The target is 2-dehydro-3-deoxygluconokinase from Pseudomonadota.

Target sequence: MSMLRIASIGECMIEIQDMADGTTRRTFGGDTLNVAVYAKRALGDQAACVSYVSALGDDPFSLEMRDFIATEAIDTSTVLSLPGQLPGLYAITLENGERKPWFWRSQAAARQLVQAPAFTELCARLEDYDALYFSGITLGILDPDSRTRLLTFLGRMRHAGKTIIFDTNYRPRLWQSQAEAQQAVTDALQVCTLALPTFEDEQALFGDACASDTIVRIQRSGVGEIVVKQGAEPCLGRCAESDFEVAPMQVSQPVDTTAAGDSFNGAYIAARLNGKSAEQAAADGHRMASHVIGYRGAIVPQLQH

Starting minibinder: MASEIIRSVKEYKDKGDSSAMMAIVKFAIKKFGNEEDDPKSEKILMQLLALAYIILIDPSDENIKKLEEFLDKIEKM

Predicted complex (target, then binder):
Amino acid sequence: MSMLRIASIGECMIEIQDMADGTTRRTFGGDTLNVAVYAKRALGDQAACVSYVSALGDDPFSLEMRDFIATEAIDTSTVLSLPGQLPGLYAITLENGERKPWFWRSQAAARQLVQAPAFTELCARLEDYDALYFSGITLGILDPDSRTRLLTFLGRMRHAGKTIIFDTNYRPRLWQSQAEAQQAVTDALQVCTLALPTFEDEQALFGDACASDTIVRIQRSGVGEIVVKQGAEPCLGRCAESDFEVAPMQVSQPVDTTAAGDSFNGAYIAARLNGKSAEQAAADGHRMASHVIGYRGAIVPQLQH
Amino acid sequence: MASEIIRSVKEYKDKGDSSAMMAIVKFAIKKFGNEEDDPKSEKILMQLLALAYIILIDPSDENIKKLEEFLDKIEKM
Repeated sequence: MSMLRIASIGECMIEIQDMADGTTRRTFGGDTLNVAVYAKRALGDQAACVSYVSALGDDPFSLEMRDFIATEAIDTSTVLSLPGQLPGLYAITLENGERKPWFWRSQAAARQLVQAPAFTELCARLEDYDALYFSGITLGILDPDSRTRLLTFLGRMRHAGKTIIFDTNYRPRLWQSQAEAQQAVTDALQVCTLALPTFEDEQALFGDACASDTIVRIQRSGVGEIVVKQGAEPCLGRCAESDFEVAPMQVSQPVDTTAAGDSFNGAYIAARLNGKSAEQAAADGHRMASHVIGYRGAIVPQLQH
Repeated sequence: MASEIIRSVKEYKDKGDSSAMMAIVKFAIKKFGNEEDDPKSEKILMQLLALAYIILIDPSDENIKKLEEFLDKIEKM
């Protein structure tokens, strides 16, 4: 195989926020984009194509977002252009010292990905890929019919021997109810070969008492490889016939933990696709996360070397 | 309304693009935002931000006219 092909499927939003020092930061963000960036960085100059799968418009924000993604050496040929549509926006304003979040994403172009006329042809292109990544946020932005269509495609890819990777990444605001989210995540786990959840999310969504209970529940859905992230505590994993526990690197001055999980996922995926053991991939994931949390923002300066 | 948006873009331009865009976000929240989110209002806000961003990049009379026409259209709704 001359080139690894990895797809990350989801939504990228405009993010803009007032900072405590009086400045304003504007960037782009999305869990699935963050994973794509960190997977690509971890693969380096190896013969690997990391593609972002989403939908944008033809407005200035969408054009700027495509350019940003491309500067990370991520393939944007799988980002659909939907004329007249716009990306979503996440804003944080300060009012009397109080931070207020604002979400304008219910009409975002990414929500139309599966409904787009080009989606069927896009899926045919993705059949040549080795790994496909999606998250609970990916599912949360889709309507139920679109969810079913995406999961049906991913199920076919699993049957074809592809790696199907899922992070629950539970965000209650994206779901009409906890029950809807539970059902959608349960359905996703049935097509998933590798689950990379965070324990806090699994506890919030399913009431799991501990990370080992999370592993058991996910394994019952047919997932053969599971790594439960626990923030500053060791991650707990199960792969085939082996259980493992890997402690994170100690970080003396964490700055921003926003993308810790996504950076872990990206590096873990890259290591596994390069043939490293699950335990070594977890160590690589922790190393990436330890670098990332030393900086403000989700996409941070790249490690030299 | 258009003059207020254009003034905000010009006033914040020297402080950087991000500050100018946040000023437009705050203006839009004041004029169109409420505690009851609404898909129609959301669509209007995002189109407004896109037009304001175009003016931030290129404050030509043509782009200003596009903003004015958009605002005139939504006022008749």

Every structure and every change in binding described here was predicted by computer, and none was measured in an experiment.

The first step, S18A/M22R/E42R, was predicted to weaken binding greatly, and the variant could not be placed on the target with confidence. In the starting design, binder Ser18 rested against target Thr24, and binder Met22 lay across target Ile16, Gln17, Asp18, Thr24 and Thr93. Binder Glu42 hydrogen-bonded to the backbone of the target's Arg105–Gln107 loop and to Ser106. Arginine is a poor substitute for a hydrogen-bond acceptor like glutamate, but any of the three mutations could have contributed.

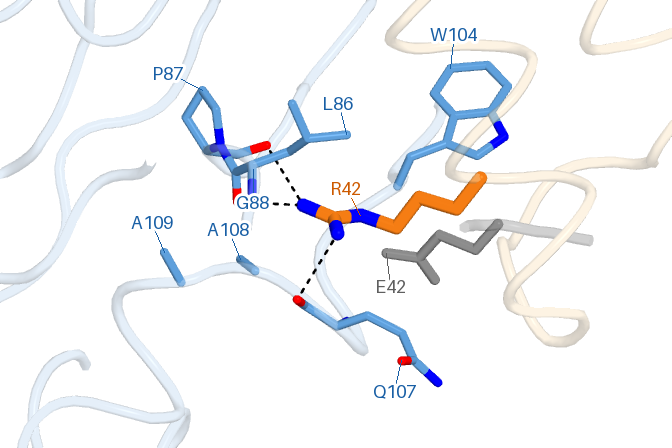
E42R near target Trp104, Gln107 and Ala108, with the old side chain in gray, the new one in orange and target residues in blue. Only one of the repeated predictions is pictured each time, with dashes for its possible hydrogen bonds; the text follows the consensus of the predictions, so the two can differ.

M46E, also made on the starting design, came out far behind in the prediction. Met46, on the binder's third helix, had nestled among target Leu86, Leu89 and Trp104. Glutamate gave up those contacts for a hydrogen bond to target Ser106, while binder Glu42 lost touch with target Arg105. A charged group probably suited this greasy patch poorly.

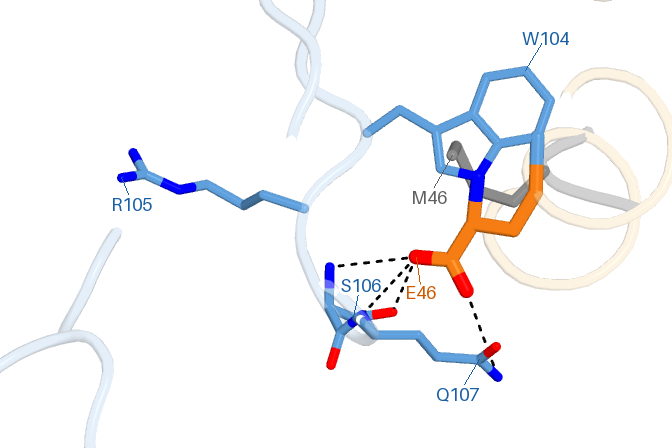
M46E beside target Trp104, Arg105, Ser106 and Gln107, with the old binder overlaid on the new pose.

Next came Q47I/L49I/Y53M, which was predicted to be harmful. Binder position 47 only grazed target Leu86 either way, and binder Ile49 met target Phe61 as leucine had. The clearest change was at binder position 53, where tyrosine had hydrogen-bonded to target Arg26 and Glu64 and leaned on Pro60 and Phe61. Methionine kept only Phe61. Losing the polar contacts may explain the setback, although this step did not test Y53M alone.

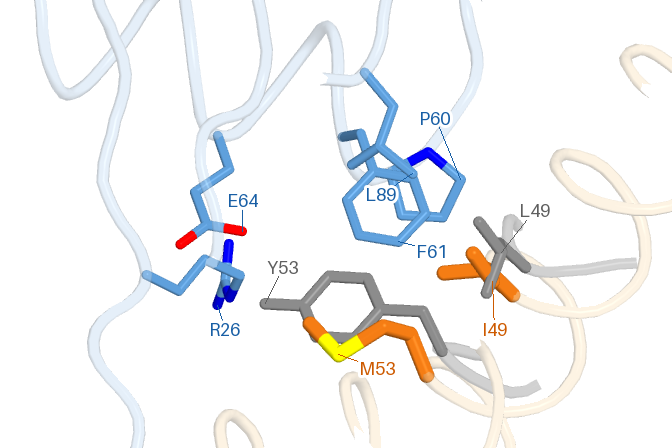
Y53M and L49I with target Arg26, Pro60, Phe61, Glu64 and Leu89.

With V25S/L45F/I54N, predicted binding weakened sharply and no reliable complex emerged. Binder Val25 and Leu45, from the second and third helices, had both pressed against target Trp104, while binder Ile54 touched target Pro60. Two nonpolar side chains became polar and a third grew bulkier. Any of these changes could have spoiled the fit.

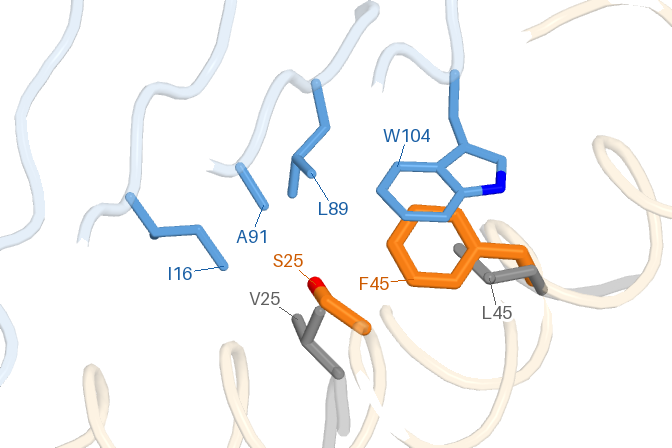
V25S and L45F near target Ile16, Leu89, Ala91 and Trp104.

I29M was predicted to strengthen binding, and it became the current lead. On the binder's second helix, methionine touched the same target residues as isoleucine, Trp102 and Trp104. Its longer, unbranched side chain may have settled more easily against their flat rings. A hydrogen bond also appeared between binder Glu36 and the backbone of target Phe103.

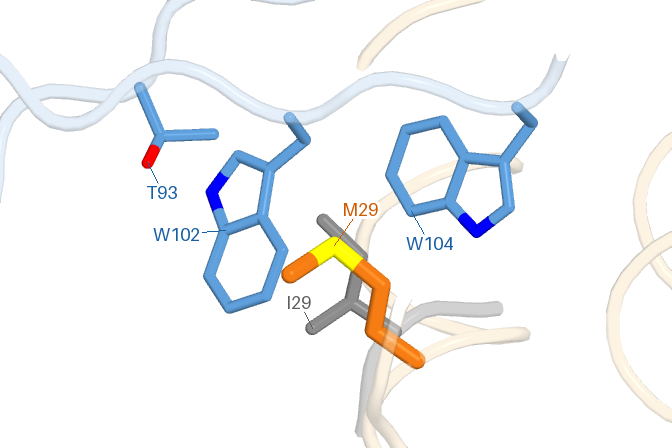
I29M alongside target Thr93, Trp102 and Trp104.

L49A fell far behind the current lead in the prediction, leaving no trustworthy binding pose. Binder Leu49 had sat against the ring of target Phe61, and alanine is probably too short to fill that space. Since this mutation was made alone, it pointed to a real need for nonpolar bulk at this position.

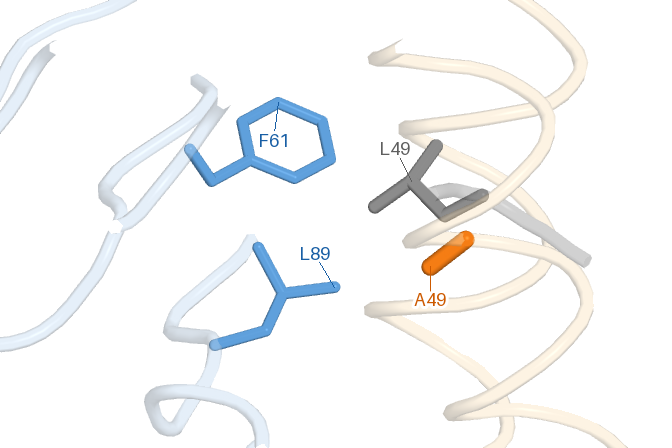
L49A near target Phe61 and Leu89, with the variant overlaid on the earlier design's pose.

The combination N34T/E42R/I54V was predicted to be very harmful, and its position on the target was uncertain. Asn34, in a binder loop, had only brushed target Trp102, and I54V shortened a binder side chain near target Pro60. E42R again removed the glutamate that held the target's Arg105–Gln107 loop. That made it the likeliest cause, though it was again accompanied by other mutations.

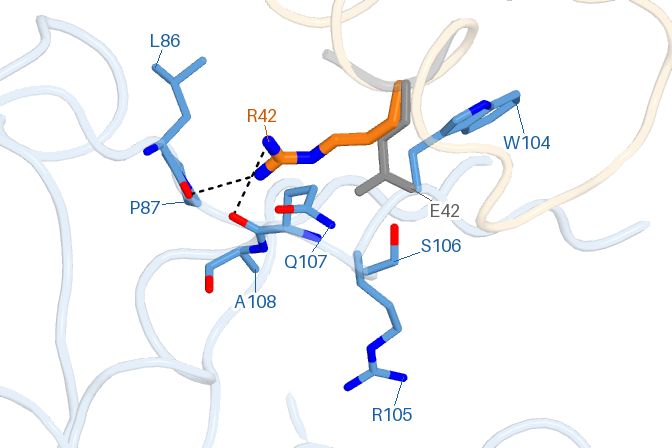
E42R beside target Trp104, Arg105, Ser106, Gln107 and Ala108.

On its own, Y53E was predicted to weaken binding. Binder Tyr53 had hydrogen-bonded to both target Arg26 and Glu64. Glutamate formed a salt bridge with Arg26 and stayed against target Pro60 and Phe61, but it also brought a negative charge close to Glu64. In this setting, the salt bridge apparently did not make up for the lost ring and the nearby like charge.

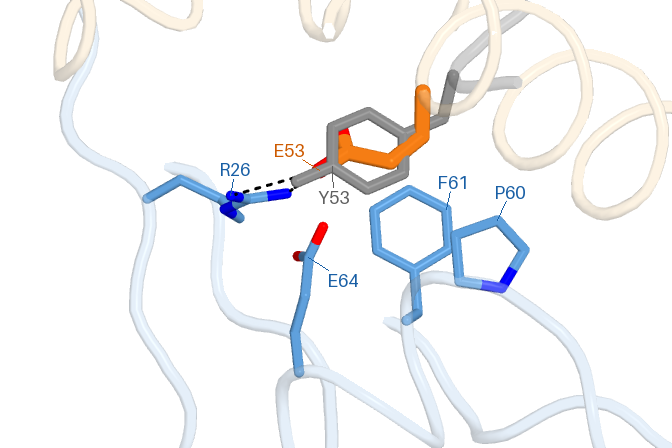
Y53E among target Arg26, Pro60, Phe61 and Glu64.

A50V was predicted to be harmless but brought no clear gain, so the current lead stood. Binder Ala50 had touched target Phe61, and valine reached target Leu86 as well. Elsewhere, binder Glu36 lost its hydrogen bond to target Phe103. There seemed to be room here for a slightly larger nonpolar residue.

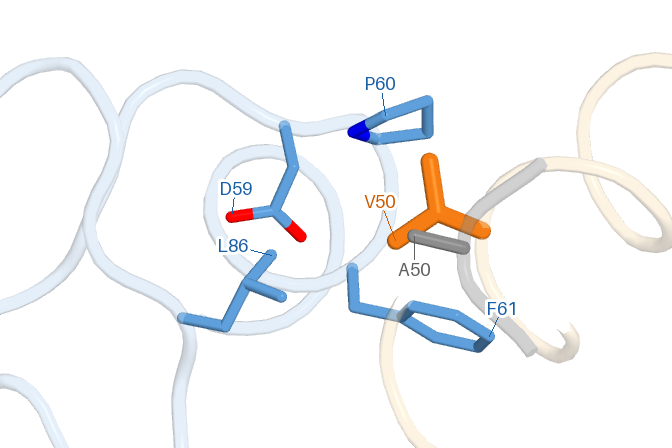
A50V with target Asp59, Pro60, Phe61 and Leu86.

S18F/A50V/Y53E came out ahead in the prediction and took over as the current lead. Where binder Ser18 had touched only target Thr24, phenylalanine lay against both Thr24 and Arg26, and its backbone hydrogen-bonded to that of Thr24. Binder Val50 met target Pro60 and Phe61, and binder Glu53 again paired with target Arg26. The binder's Leu45 and Leu49 also picked up target Leu89 and Ile16, respectively.

Tested separately, A50V had made no predicted difference and Y53E had hurt, which suggests that Phe18 mattered. An aromatic ring can lie favorably along an arginine side chain. S18F was never tested alone, however, so the gain may have depended on the combination.

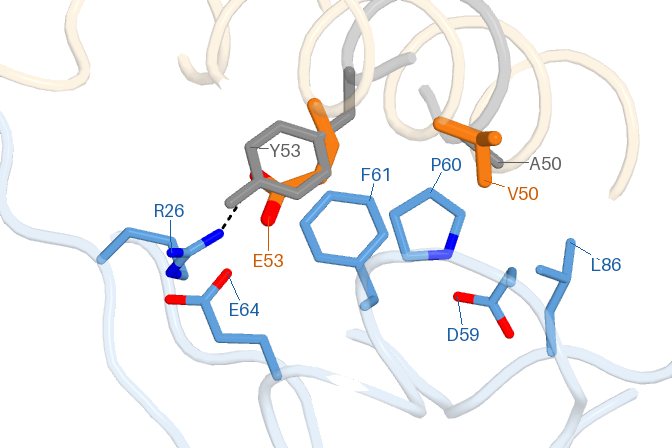
Y53E and A50V near target Arg26, Pro60, Phe61, Glu64 and Leu86.

E53Q left predicted binding about the same and was not kept. The binder's glutamine replaced the salt bridge with hydrogen bonds to target Arg26 and Glu64, while staying against Pro60 and Phe61. Giving up an attraction and relieving a repulsion may have roughly canceled out.

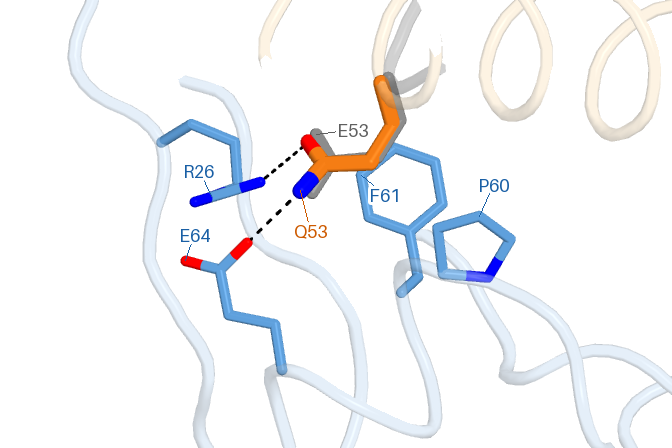
E53Q with target Arg26, Pro60, Phe61 and Glu64.

Predicted binding weakened drastically with E42Y, and no dependable pose was found. This step isolated binder position 42, where glutamate had lain along target Trp104 and hydrogen-bonded to the following loop. A carboxylate is well suited to accepting bonds from backbone NH groups and a serine hydroxyl. The bulkier tyrosine probably could not reproduce that arrangement, in keeping with both variants that had carried arginine here.

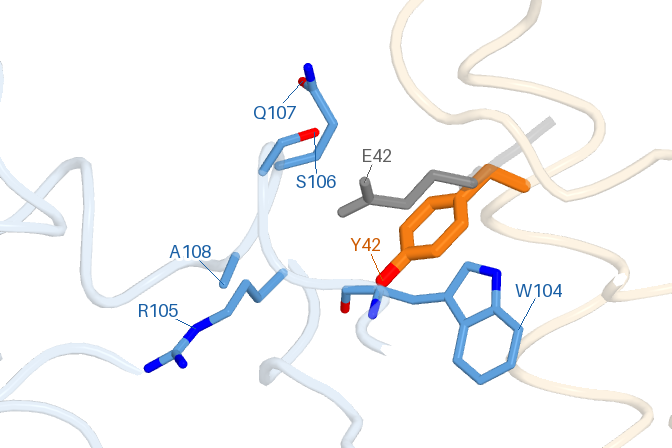
E42Y next to target Trp104, Arg105, Ser106, Gln107 and Ala108.

K43R/P59H was predicted to be helpful, and both mutations joined the current lead. The contacts did not explain why. Binder Lys43 had rested on target Gln107, which arginine merely skimmed, and binder loop position 59 had no consistent target contact before or after. Binder Phe18 even lost its backbone hydrogen bond to target Thr24. Neither mutation could be credited separately.

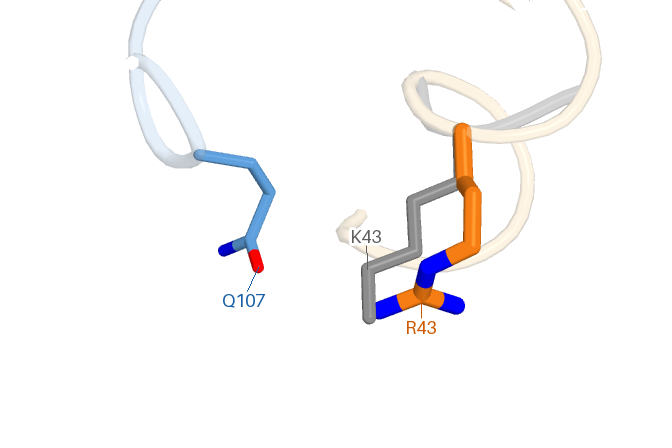
K43R beside target Gln107.

R43N/L49Y/E53R came out far behind in the prediction, without a convincing bound structure. Binder Arg43 had made little contact, but binder Leu49 was by now enclosed by target Ile16, Phe61 and Leu89, where tyrosine would add bulk and a polar hydroxyl. E53R replaced the binder's salt-bridge partner for target Arg26 with another positive charge. Crowding and repulsion were both plausible causes.

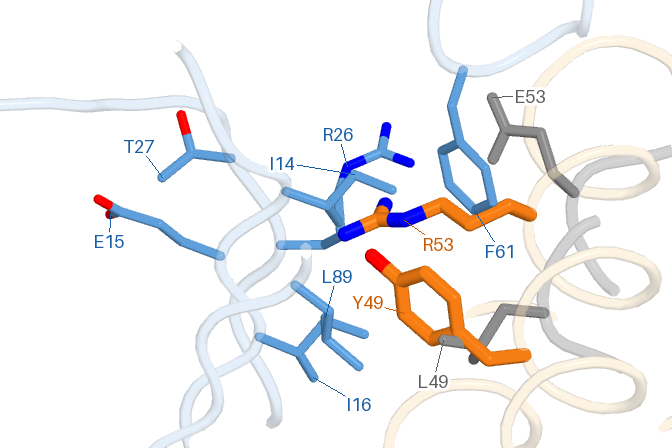
E53R and L49Y near target Ile16, Arg26, Phe61 and Leu89, with the variant overlaid on the earlier design's pose.

M46L made no appreciable difference to predicted binding, and the current lead kept its methionine. Binder Met46 had been touching target Leu89, and leucine reached both Leu86 and Leu89. Set beside the earlier glutamate, this suggested that nonpolar character mattered more here than exact shape.

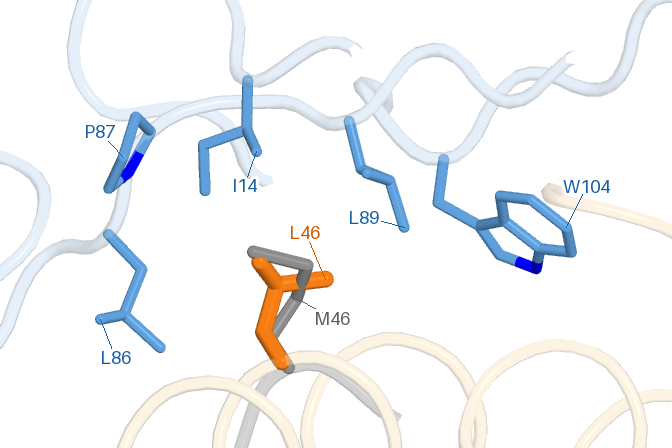
M46L among target Ile14, Leu86, Pro87, Leu89 and Trp104.

E11K/I57Q was predicted to weaken binding severely, and the binder no longer had a well-defined place on the target. Glu11, on the binder's first helix, had made no lasting target contact, and binder Ile57 only just reached target Pro60. Such sparse contacts did not account for so large a loss. An effect on the binder's own fold was possible but unproven.

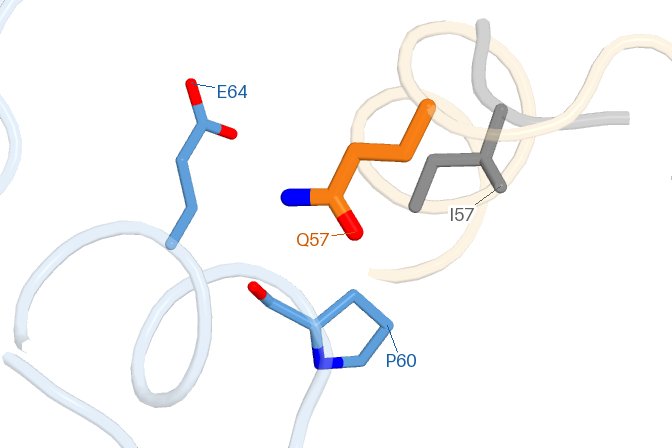
I57Q near target Pro60 and Glu64, with the variant overlaid on the earlier design's pose.

N34G came out level with the current lead in the prediction and was not carried forward. Binder Asn34 had rested against target Trp102, whereas glycine only grazed Trp102 and Trp104. This loop side chain appeared to contribute little.

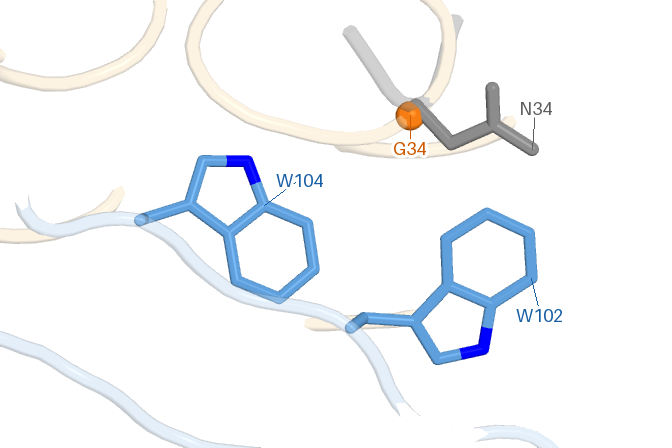
N34G beside target Trp102 and Trp104.

The best design overall carried S18F/I29M/K43R/A50V/Y53E/P59H. It came out far ahead of the starting design in the prediction, with a confidently modelled interface.

Final sequence: MASEIIRSVKEYKDKGDFSAMMAIVKFAMKKFGNEEDDPKSERILMQLLVLAEIILIDHSDENIKKLEEFLDKIEKM

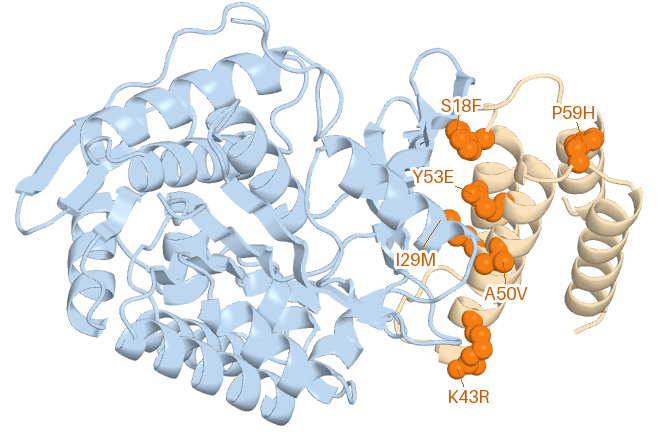
The whole final complex, with the target in pale blue, the binder in pale orange and side chains that differ from the start as orange spheres.

Against this target, the predictions favored a broad nonpolar face on the binder's second and third helices, held in place by a few polar contacts. The clearest polar requirement was binder Glu42, hydrogen-bonded to the target's Arg105–Gln107 loop. Binder position 49 favored leucine among target Ile16, Phe61 and Leu89, and position 46 accepted methionine or leucine against target Leu89. At binder position 29, methionine was preferred to isoleucine over target Trp102 and Trp104. Binder Met21, Met22, Val25 and Leu45 completed the nonpolar face, and binder Lys26 paired with target Asp18, although none of these was tested individually.

Around target Arg26, the predictions favored binder Phe18 in combination with Val50 and Glu53. Glutamine served about equally well at position 53 in that setting, but glutamate alone did worse than the original tyrosine. Binder Arg43 and His59 helped as a pair for no evident reason.

The predictions argued most directly against tyrosine at binder position 42, a negative charge at 46 and a side chain as small as alanine at 49. Arginine at 42 or 53, tyrosine at 49, and polar replacements at 25, 54 or 57 also deserve caution, though each appeared only alongside other mutations.